# Mutating a nanobody against nitrogen regulatory protein P-II

A surface rich in charged and polar groups is already well solvated, so a binder must replace the interactions with water that it disrupts. The site considered here, on the bacterial nitrogen regulatory protein P-II, poses this problem: its helices and loops mix acidic and basic side chains with a few nonpolar ones.

Target sequence: MKMVIAIIPHHKLDEVQVELEKVDVTRMTLMDVRGFGRQKGHKEIFRGQEVQVKFVNKLMIMIACNDDFVKPTTDTIQKVCFSGKPGDGKVFVLPLEEVFRISTREMGGAAI

Starting nanobody: QLQLVESGGGLVQAGGSLRLSCTASGRIAYMGWFRQGPGKEREFVARINWKRGTTYYADSVKGRFTISRDNAKNTLYLQMNSLKSEDTAVYYCAAADRDYGLSEEQIDSWGKGTRVTVSS

Modelled complex:
Amino acid sequence: MKMVIAIIPHHKLDEVQVELEKVDVTRMTLMDVRGFGRQKGHKEIFRGQEVQVKFVNKLMIMIACNDDFVKPTTDTIQKVCFSGKPGDGKVFVLPLEEVFRISTREMGGAAI
Amino acid sequence: QLQLVESGGGLVQAGGSLRLSCTASGRIAYMGWFRQGPGKEREFVARINWKRGTTYYADSVKGRFTISRDNAKNTLYLQMNSLKSEDTAVYYCAAADRDYGLSEEQIDSWGKGTRVTVSS
């Protein structure tokens, strides 16, 4: 059991969802997030002071899956989001110790 | 109880083709093929979601092997084309009666295996 966390550009969501469905990955949770990064030449004036802050709006996708879906999930997201330029995103894979499905009280891989 | 009956293994020349079959005796959500080569661990080959018909392949067989099913006969197929010596293995049919995939924990039944030998 793993949690796949992907942070991707918002405009990639629809294609990611379509391609994931082709490999039977149909469940996900979405969050709007902001990433903090610093880029030369991106400065703003606030109350007469120069502030160098850059927040980038991104989409976070959370996919809990059994081990045989990890590679299909990560390969699909990477393929869709790849441009070779900064901002393509990141994918993290975390182990899940326990999973409980509230409605059925199923546990573990059956709860995914 | 889910039972799996495999057929179609044999000896074939490199570059040749072979078709494996596996008939299931119960409810299926996922079916697939695994293989174990000489001195190797058992490895995933391909799977199919029974209801949706969506497929997934190991990188080593993608483009050469085709998994399919016949819902009326409750039968899984593996069409193996452009066979190579590294495809020599015992091929196992696996099935799960739940739509949770074919991880080791989710597999309900294994076939006894059918031997495929690719000669050069």

Residues are numbered sequentially along each chain, not by an antibody scheme. All structures and effects on binding come from a computer model's assessment of the interface, and none is measured. Each design is compared with the baseline, the best design so far. The first baseline is the starting nanobody, which has no reliable pose on the target.

## R47N+S103R

R47N+S103R is predicted to destabilize the complex. It removes a positive charge at the edge of the binder's second complementarity-determining region (CDR2) and adds one in CDR3. Neither sequence docks convincingly, so contacts cannot explain the difference. The starting nanobody remains the baseline.

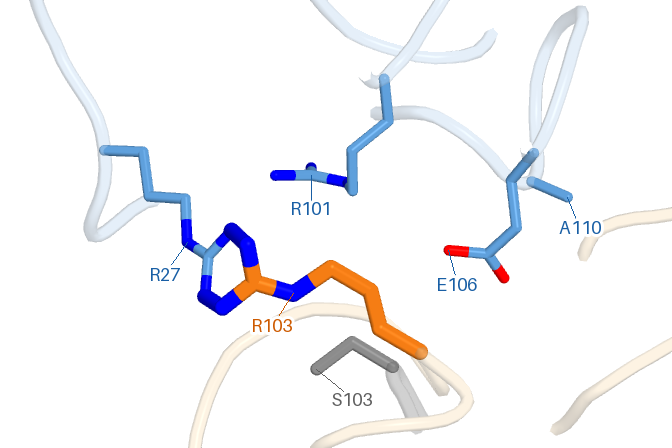
S103R is shown with the old binder laid onto the new pose, the old side chain in gray, the new in orange, and target R27, R101, E106 and A110 in blue. Throughout, dashed lines are the polar contacts of just the one model drawn; a bond that most other predictions lack is treated as absent in the text.

## Y100N+L102F

Y100N+L102F is predicted to stabilize the complex and becomes the baseline. With these CDR3 mutations, the nanobody adopts a defined pose. Binder N100 hydrogen-bonds through its backbone to target N66, bonds to the backbone of target G109 and A110, and rests against target I112. The backbone of binder F102 bonds to target D68.

A compact amide can pair with exposed peptide groups where a tyrosine ring might not fit. That is a plausible contribution, but the mutations arrive together and neither can be credited alone.

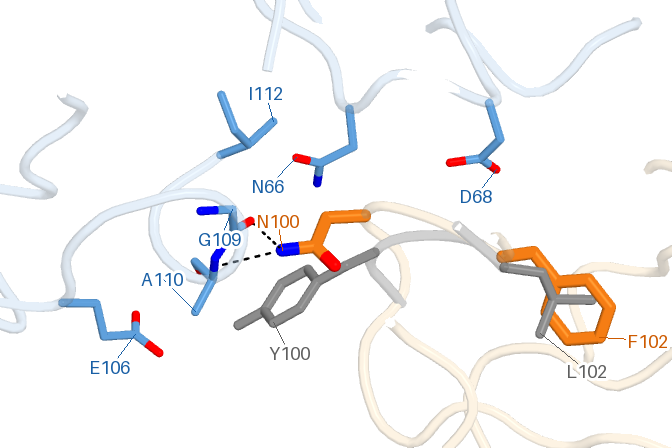
Y100N+L102F is shown with target N66, D68, E106, G109, A110 and I112.

## Y56W+G101I

Y56W+G101I is predicted to destabilize the complex strongly. In the baseline, binder Y56, flanking CDR2, lies against the nonpolar target residues V23 and P72, while binder G101 only grazes target D68 and F69. Both replacements add bulk, and the pose becomes uncertain. Crowding at either position could be responsible, and neither mutation is kept.

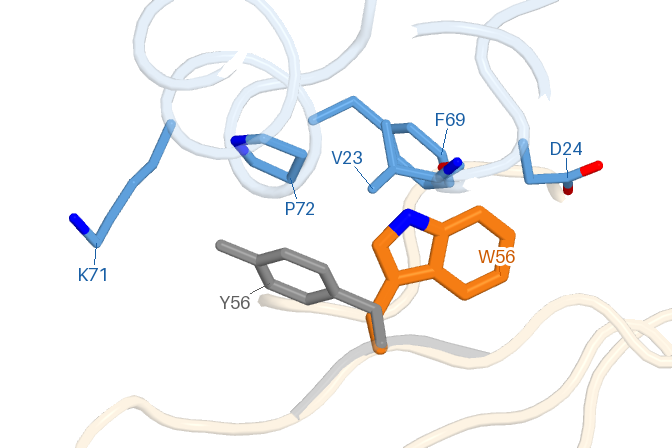
Y56W is laid onto the earlier pose, near target V23, F69 and P72.

## Y56F

On its own, Y56F is predicted to destabilize the complex sharply and is discarded. Phenylalanine retains the ring that meets target V23 and P72, yet the binder no longer docks reliably. The tyrosine hydroxyl therefore appears to matter. No hydrogen bond to it is seen in the baseline, so the contacts leave its role unexplained.

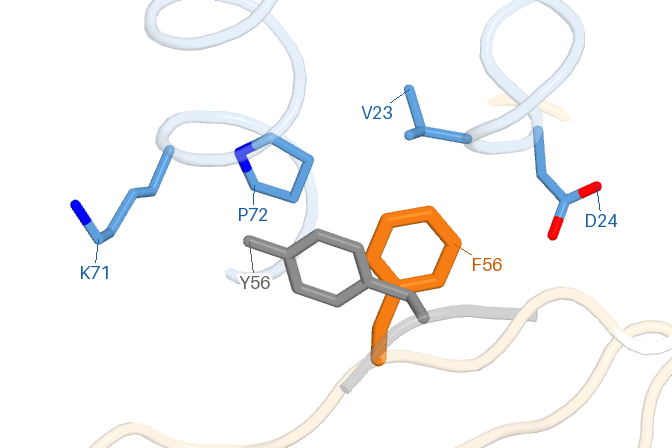
Y56F appears beside target V23, D24, K71 and P72.

## N49S

A large destabilization of the complex is predicted for N49S. Binder N49, in CDR2, both hydrogen-bonds to target D24 and presses against it, whereas the serine variant has no dependable pose. Serine can also donate a hydrogen bond, but it is shorter and may fail to reach the carboxylate. The baseline keeps N49.

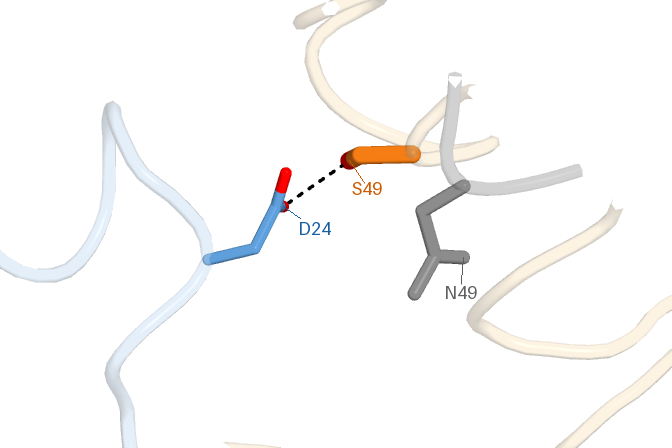
N49S is shown next to target D24.

## N100G+E104D

N100G+E104D is predicted to destabilize the complex severely and is dropped. Glycine removes the binder side chain that sits by target G109, A110 and I112, and the defined pose disappears. Binder E104 has no persistent target contact. Position 100 is thus the likelier cause, although an indirect effect of E104D cannot be excluded.

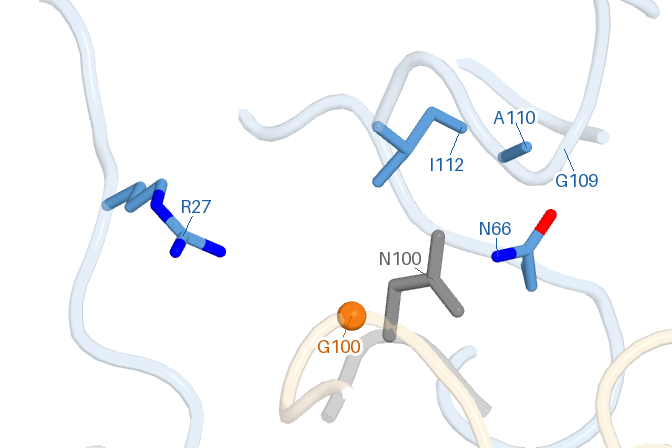
N100G is shown among target R27, N66, G109, A110 and I112.

## A29G+N100G

A29G+N100G is also predicted to destabilize the complex greatly, leaving the baseline unchanged. Binder A29, in CDR1, has no lasting contact with the target, while binder N100 links target N66 to the region around G109. Losing the pose with both N100G combinations strengthens the inference that the asparagine matters, although neither design isolates it.

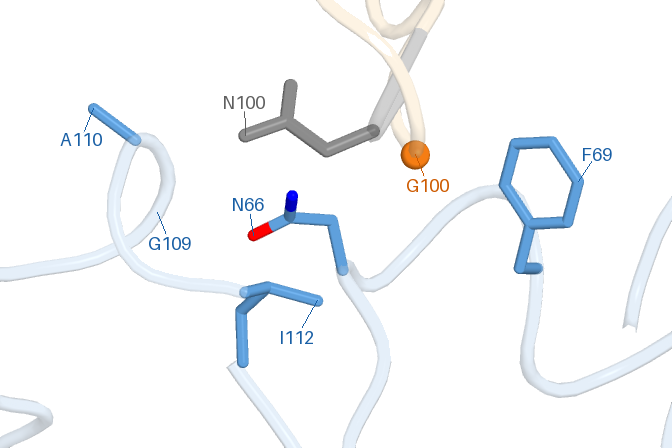
N100G appears with target N66, F69, G109, A110 and I112.

## N100P+G101L

For N100P+G101L, the prediction is a strongly destabilized complex. Proline lacks both the side-chain amide and the backbone NH of asparagine, which could disrupt bonding to target N66, G109 and A110. Leucine adds bulk where binder G101 skims target D68 and F69. No reliable pose remains to distinguish these explanations, and the pair is rejected.

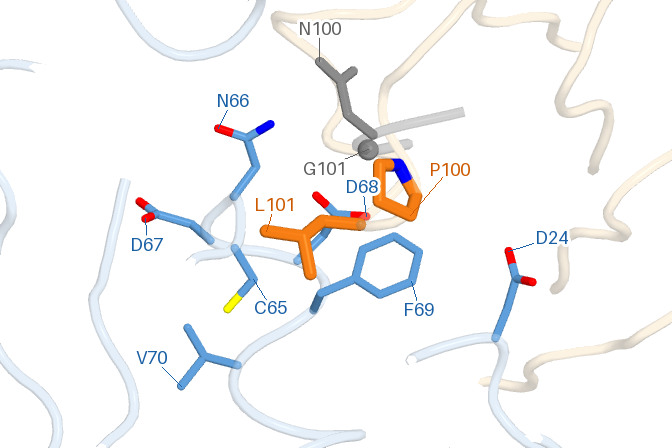
N100P+G101L is overlaid on the earlier pose, near target N66, D68 and F69.

## T54R

T54R is predicted to destabilize the complex by a wide margin. Binder T54, in CDR2, hydrogen-bonds to target D24, and the arginine variant cannot be placed with confidence. A positive charge might seem well suited to an aspartate, but the long side chain probably cannot reproduce the close approach of a threonine hydroxyl. T54 stays.

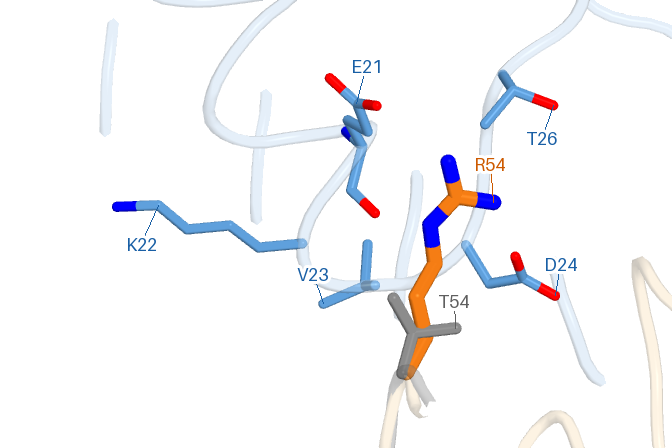
T54R is laid onto the earlier pose beside target E21, K22, V23, D24 and T26.

## G101W+F102M

Together, G101W+F102M are predicted to destabilize the complex substantially, and they are not retained. The light contact of binder G101 with target D68 and F69 gives way to an unresolved pose. Methionine could in principle preserve the backbone bond from binder position 102 to target D68, so the bulky tryptophan is a reasonable suspect. The two effects are not separated, however.

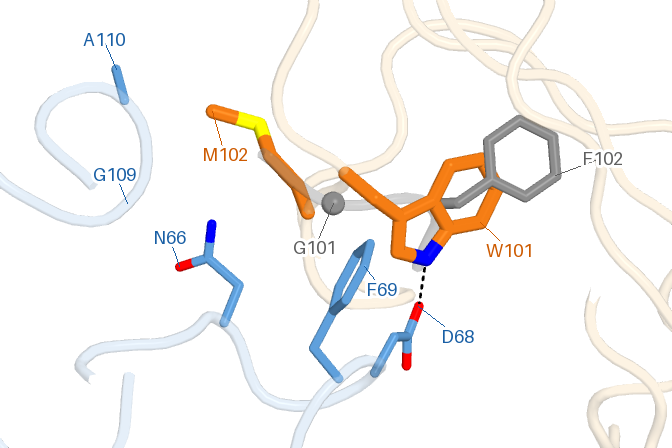
G101W+F102M is shown with target N66, D68, F69, G109 and A110.

## S103G

The single mutation S103G is predicted to stabilize the complex and is carried forward. Binder S103 simply rests against target D68, whereas G103 forms a backbone hydrogen bond to it. Glycine allows backbone angles that other residues disfavor, which may let CDR3 turn a peptide NH toward the carboxylate.

Contacts also shift around target D24, which gains a salt bridge with binder R47 and loses a hydrogen bond with binder Y30. The predicted benefit may therefore extend beyond the mutated position.

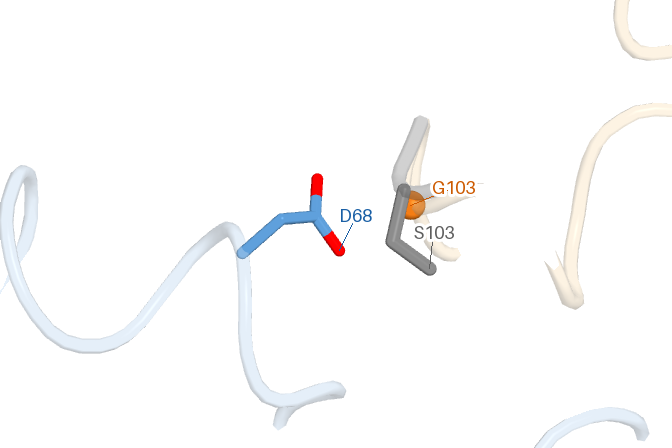
S103G is shown beside target D68.

## N100Q+G101Y

Relative to the new baseline, N100Q+G101Y is predicted to destabilize the complex strongly. Glutamine keeps the amide but extends it by a methylene group, possibly misaligning it with the backbone of target G109 and A110. Tyrosine puts a large ring where glycine brushes target D68 and F69. Either could account for the loss of a defined pose, and both are discarded.

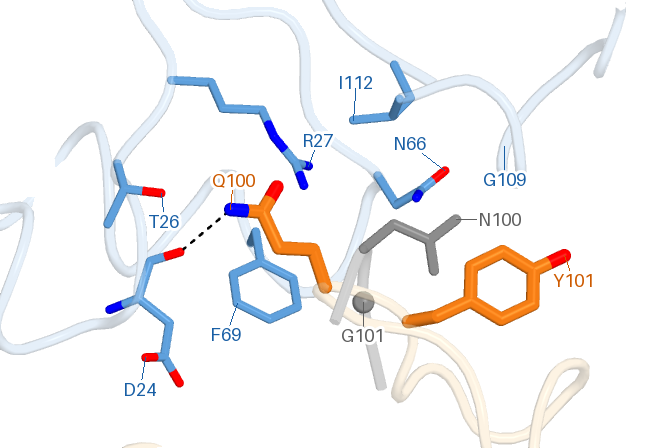
N100Q+G101Y appears with target residues including N66, F69, G109 and I112.

## Y30H+Y56I

Y30H+Y56I is predicted to leave the complex far less stable and is set aside. Binder Y30, in CDR1, lies against target D24 and F69, and binder Y56 against target P72. The variant has no convincing pose. A smaller imidazole and a branched aliphatic group may cover these surfaces less well than tyrosine rings, but their individual effects are unknown.

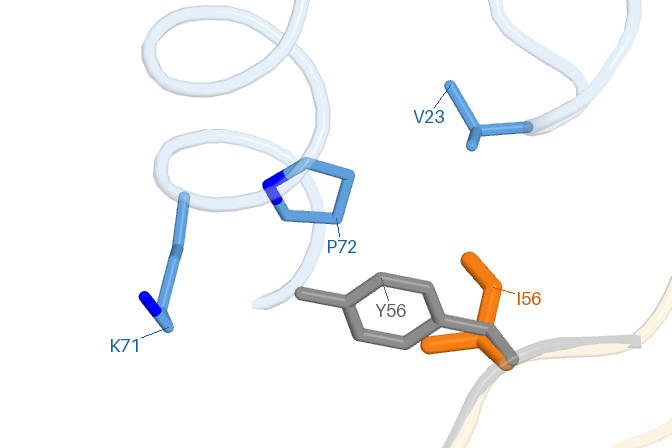
Y56I is superposed on the earlier pose with target V23, K71 and P72.

## Y56W+F102I

Severe destabilization of the complex is predicted for Y56W+F102I, so the baseline stands. The variant fails to dock reliably. Tryptophan may fit poorly where binder Y56 meets target P72, consistent with the poor showing of the other designs that replace this tyrosine. Alternatively, the branching of isoleucine close to the main chain could disturb the backbone bond from binder position 102 to target D68.

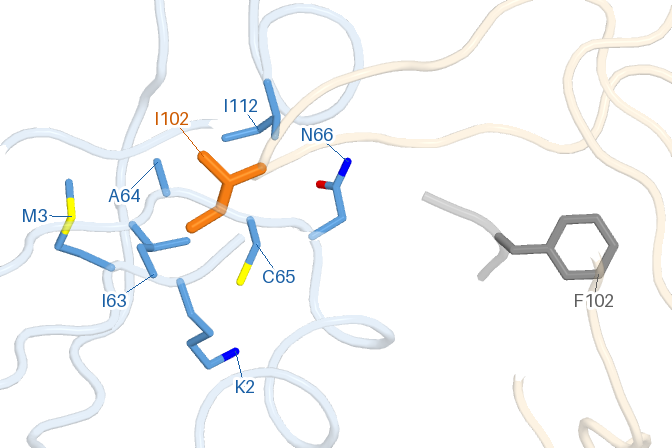
F102I is laid onto the earlier pose, with target residues including C65, N66 and I112.

## T54K

T54K is predicted to destabilize the complex greatly and is not adopted. Lysine removes the hydroxyl suited to bonding with target D24, and no clear pose survives. Together with T54R, this suggests that binder position 54 needs a short polar group and that opposite charge cannot compensate for poor geometry.

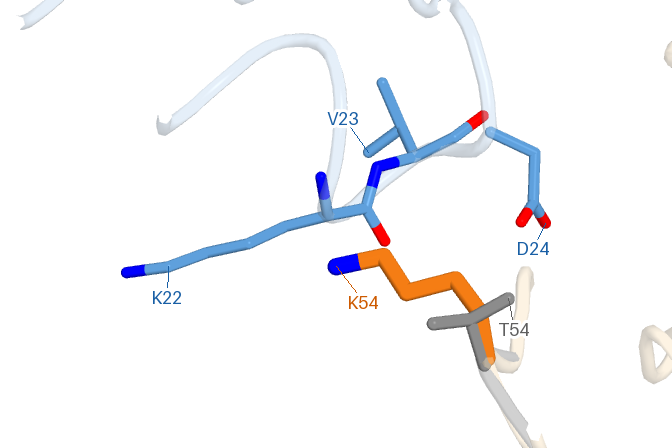
T54K is overlaid on the earlier pose near target K22, V23 and D24.

## R98K+E105K

R98K+E105K is predicted to stabilize the complex, and both CDR3 mutations enter the baseline. Binder K98 preserves the salt bridge that R98 makes with target E106 but gives up a hydrogen bond to the backbone of target A110. Binder position 105 has no persistent target contact before or after.

The contacts alone do not explain the gain. Replacing glutamate with lysine may improve long-range attraction to this acidic site, but neither mutation is tested separately.

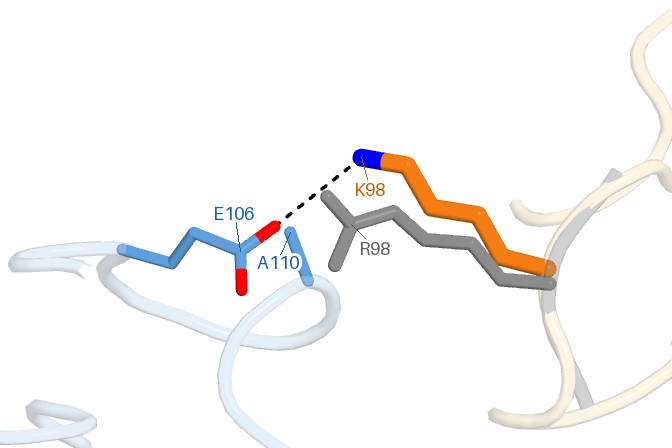
R98K is shown with target E106 and A110.

## K98W

K98W is predicted to destabilize the complex sharply. Tryptophan cannot form the salt bridge with target E106, and the binder's placement becomes uncertain. Because arginine and lysine both support a defined pose, positive charge is probably important here, although the bulk of the indole may also interfere. K98 is retained.

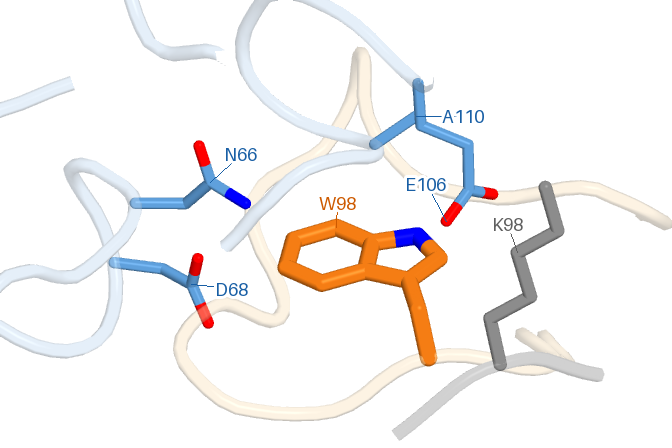
K98W is laid onto the earlier pose among target N66, D68, E106 and A110.

## Y30Q+G103K

With Y30Q+G103K, the complex is predicted to be strongly destabilized, and the baseline is unchanged. Glutamine removes the binder ring that lies against target D24 and F69. Lysine may restrict the backbone conformation that lets binder G103 bond to target D68, despite offering a complementary charge. The variant has no trustworthy pose, and the loss cannot be assigned to one mutation.

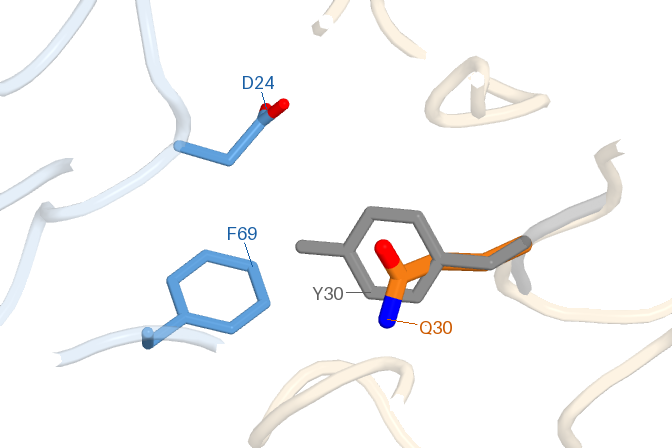
Y30Q is superposed on the earlier pose beside target D24 and F69.

## R98K+Y100N+L102F+S103G+E105K

The best design overall carries R98K+Y100N+L102F+S103G+E105K. It is predicted to form a far more stable complex than the starting nanobody, although its interface is modelled with only moderate confidence.

Final nanobody: QLQLVESGGGLVQAGGSLRLSCTASGRIAYMGWFRQGPGKEREFVARINWKRGTTYYADSVKGRFTISRDNAKNTLYLQMNSLKSEDTAVYYCAAADKDNGFGEKQIDSWGKGTRVTVSS

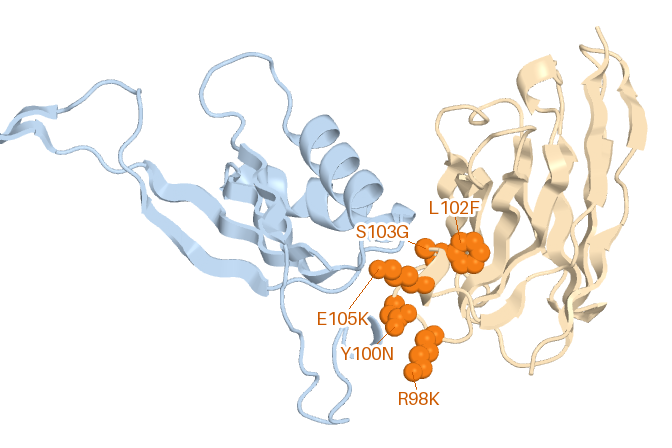
The final complex is shown with the target in pale blue, the binder in pale orange and the side chains that differ from the start as orange spheres.

## What this target wants from a binder

The predictions favor hydrogen-bond donors and positive charges of the proper reach around target D24. Binder N49 and T54 supply short polar groups, while binder R47 and R52 form salt bridges, with R52 also engaging target E21. Elsewhere, a basic residue at binder position 98 pairs with target E106, and binder D59 pairs with target K71. The roles of R52 and D59 rest on modelled contacts alone.

In CDR3, the favored arrangement relies largely on backbone hydrogen bonds, from binder D99 to target R27, binder N100 to target N66, and binder F102 and G103 to target D68. Asparagine at position 100, which also reaches the target backbone at G109, and glycines at 101 and 103 appear to suit this close fit. Tyrosines are favored at binder positions 30 and 56, the first against target F69 and the second against target V23 and P72.

Single mutations argue against long basic side chains at binder position 54, serine at 49, phenylalanine at 56 and tryptophan at 98. Paired mutations suggest, less directly, avoiding bulk at 101 and replacement of N100 or Y30. Although the site is acidic overall, the predictions favor a positive side chain in direct contact only where its shape also appears to fit.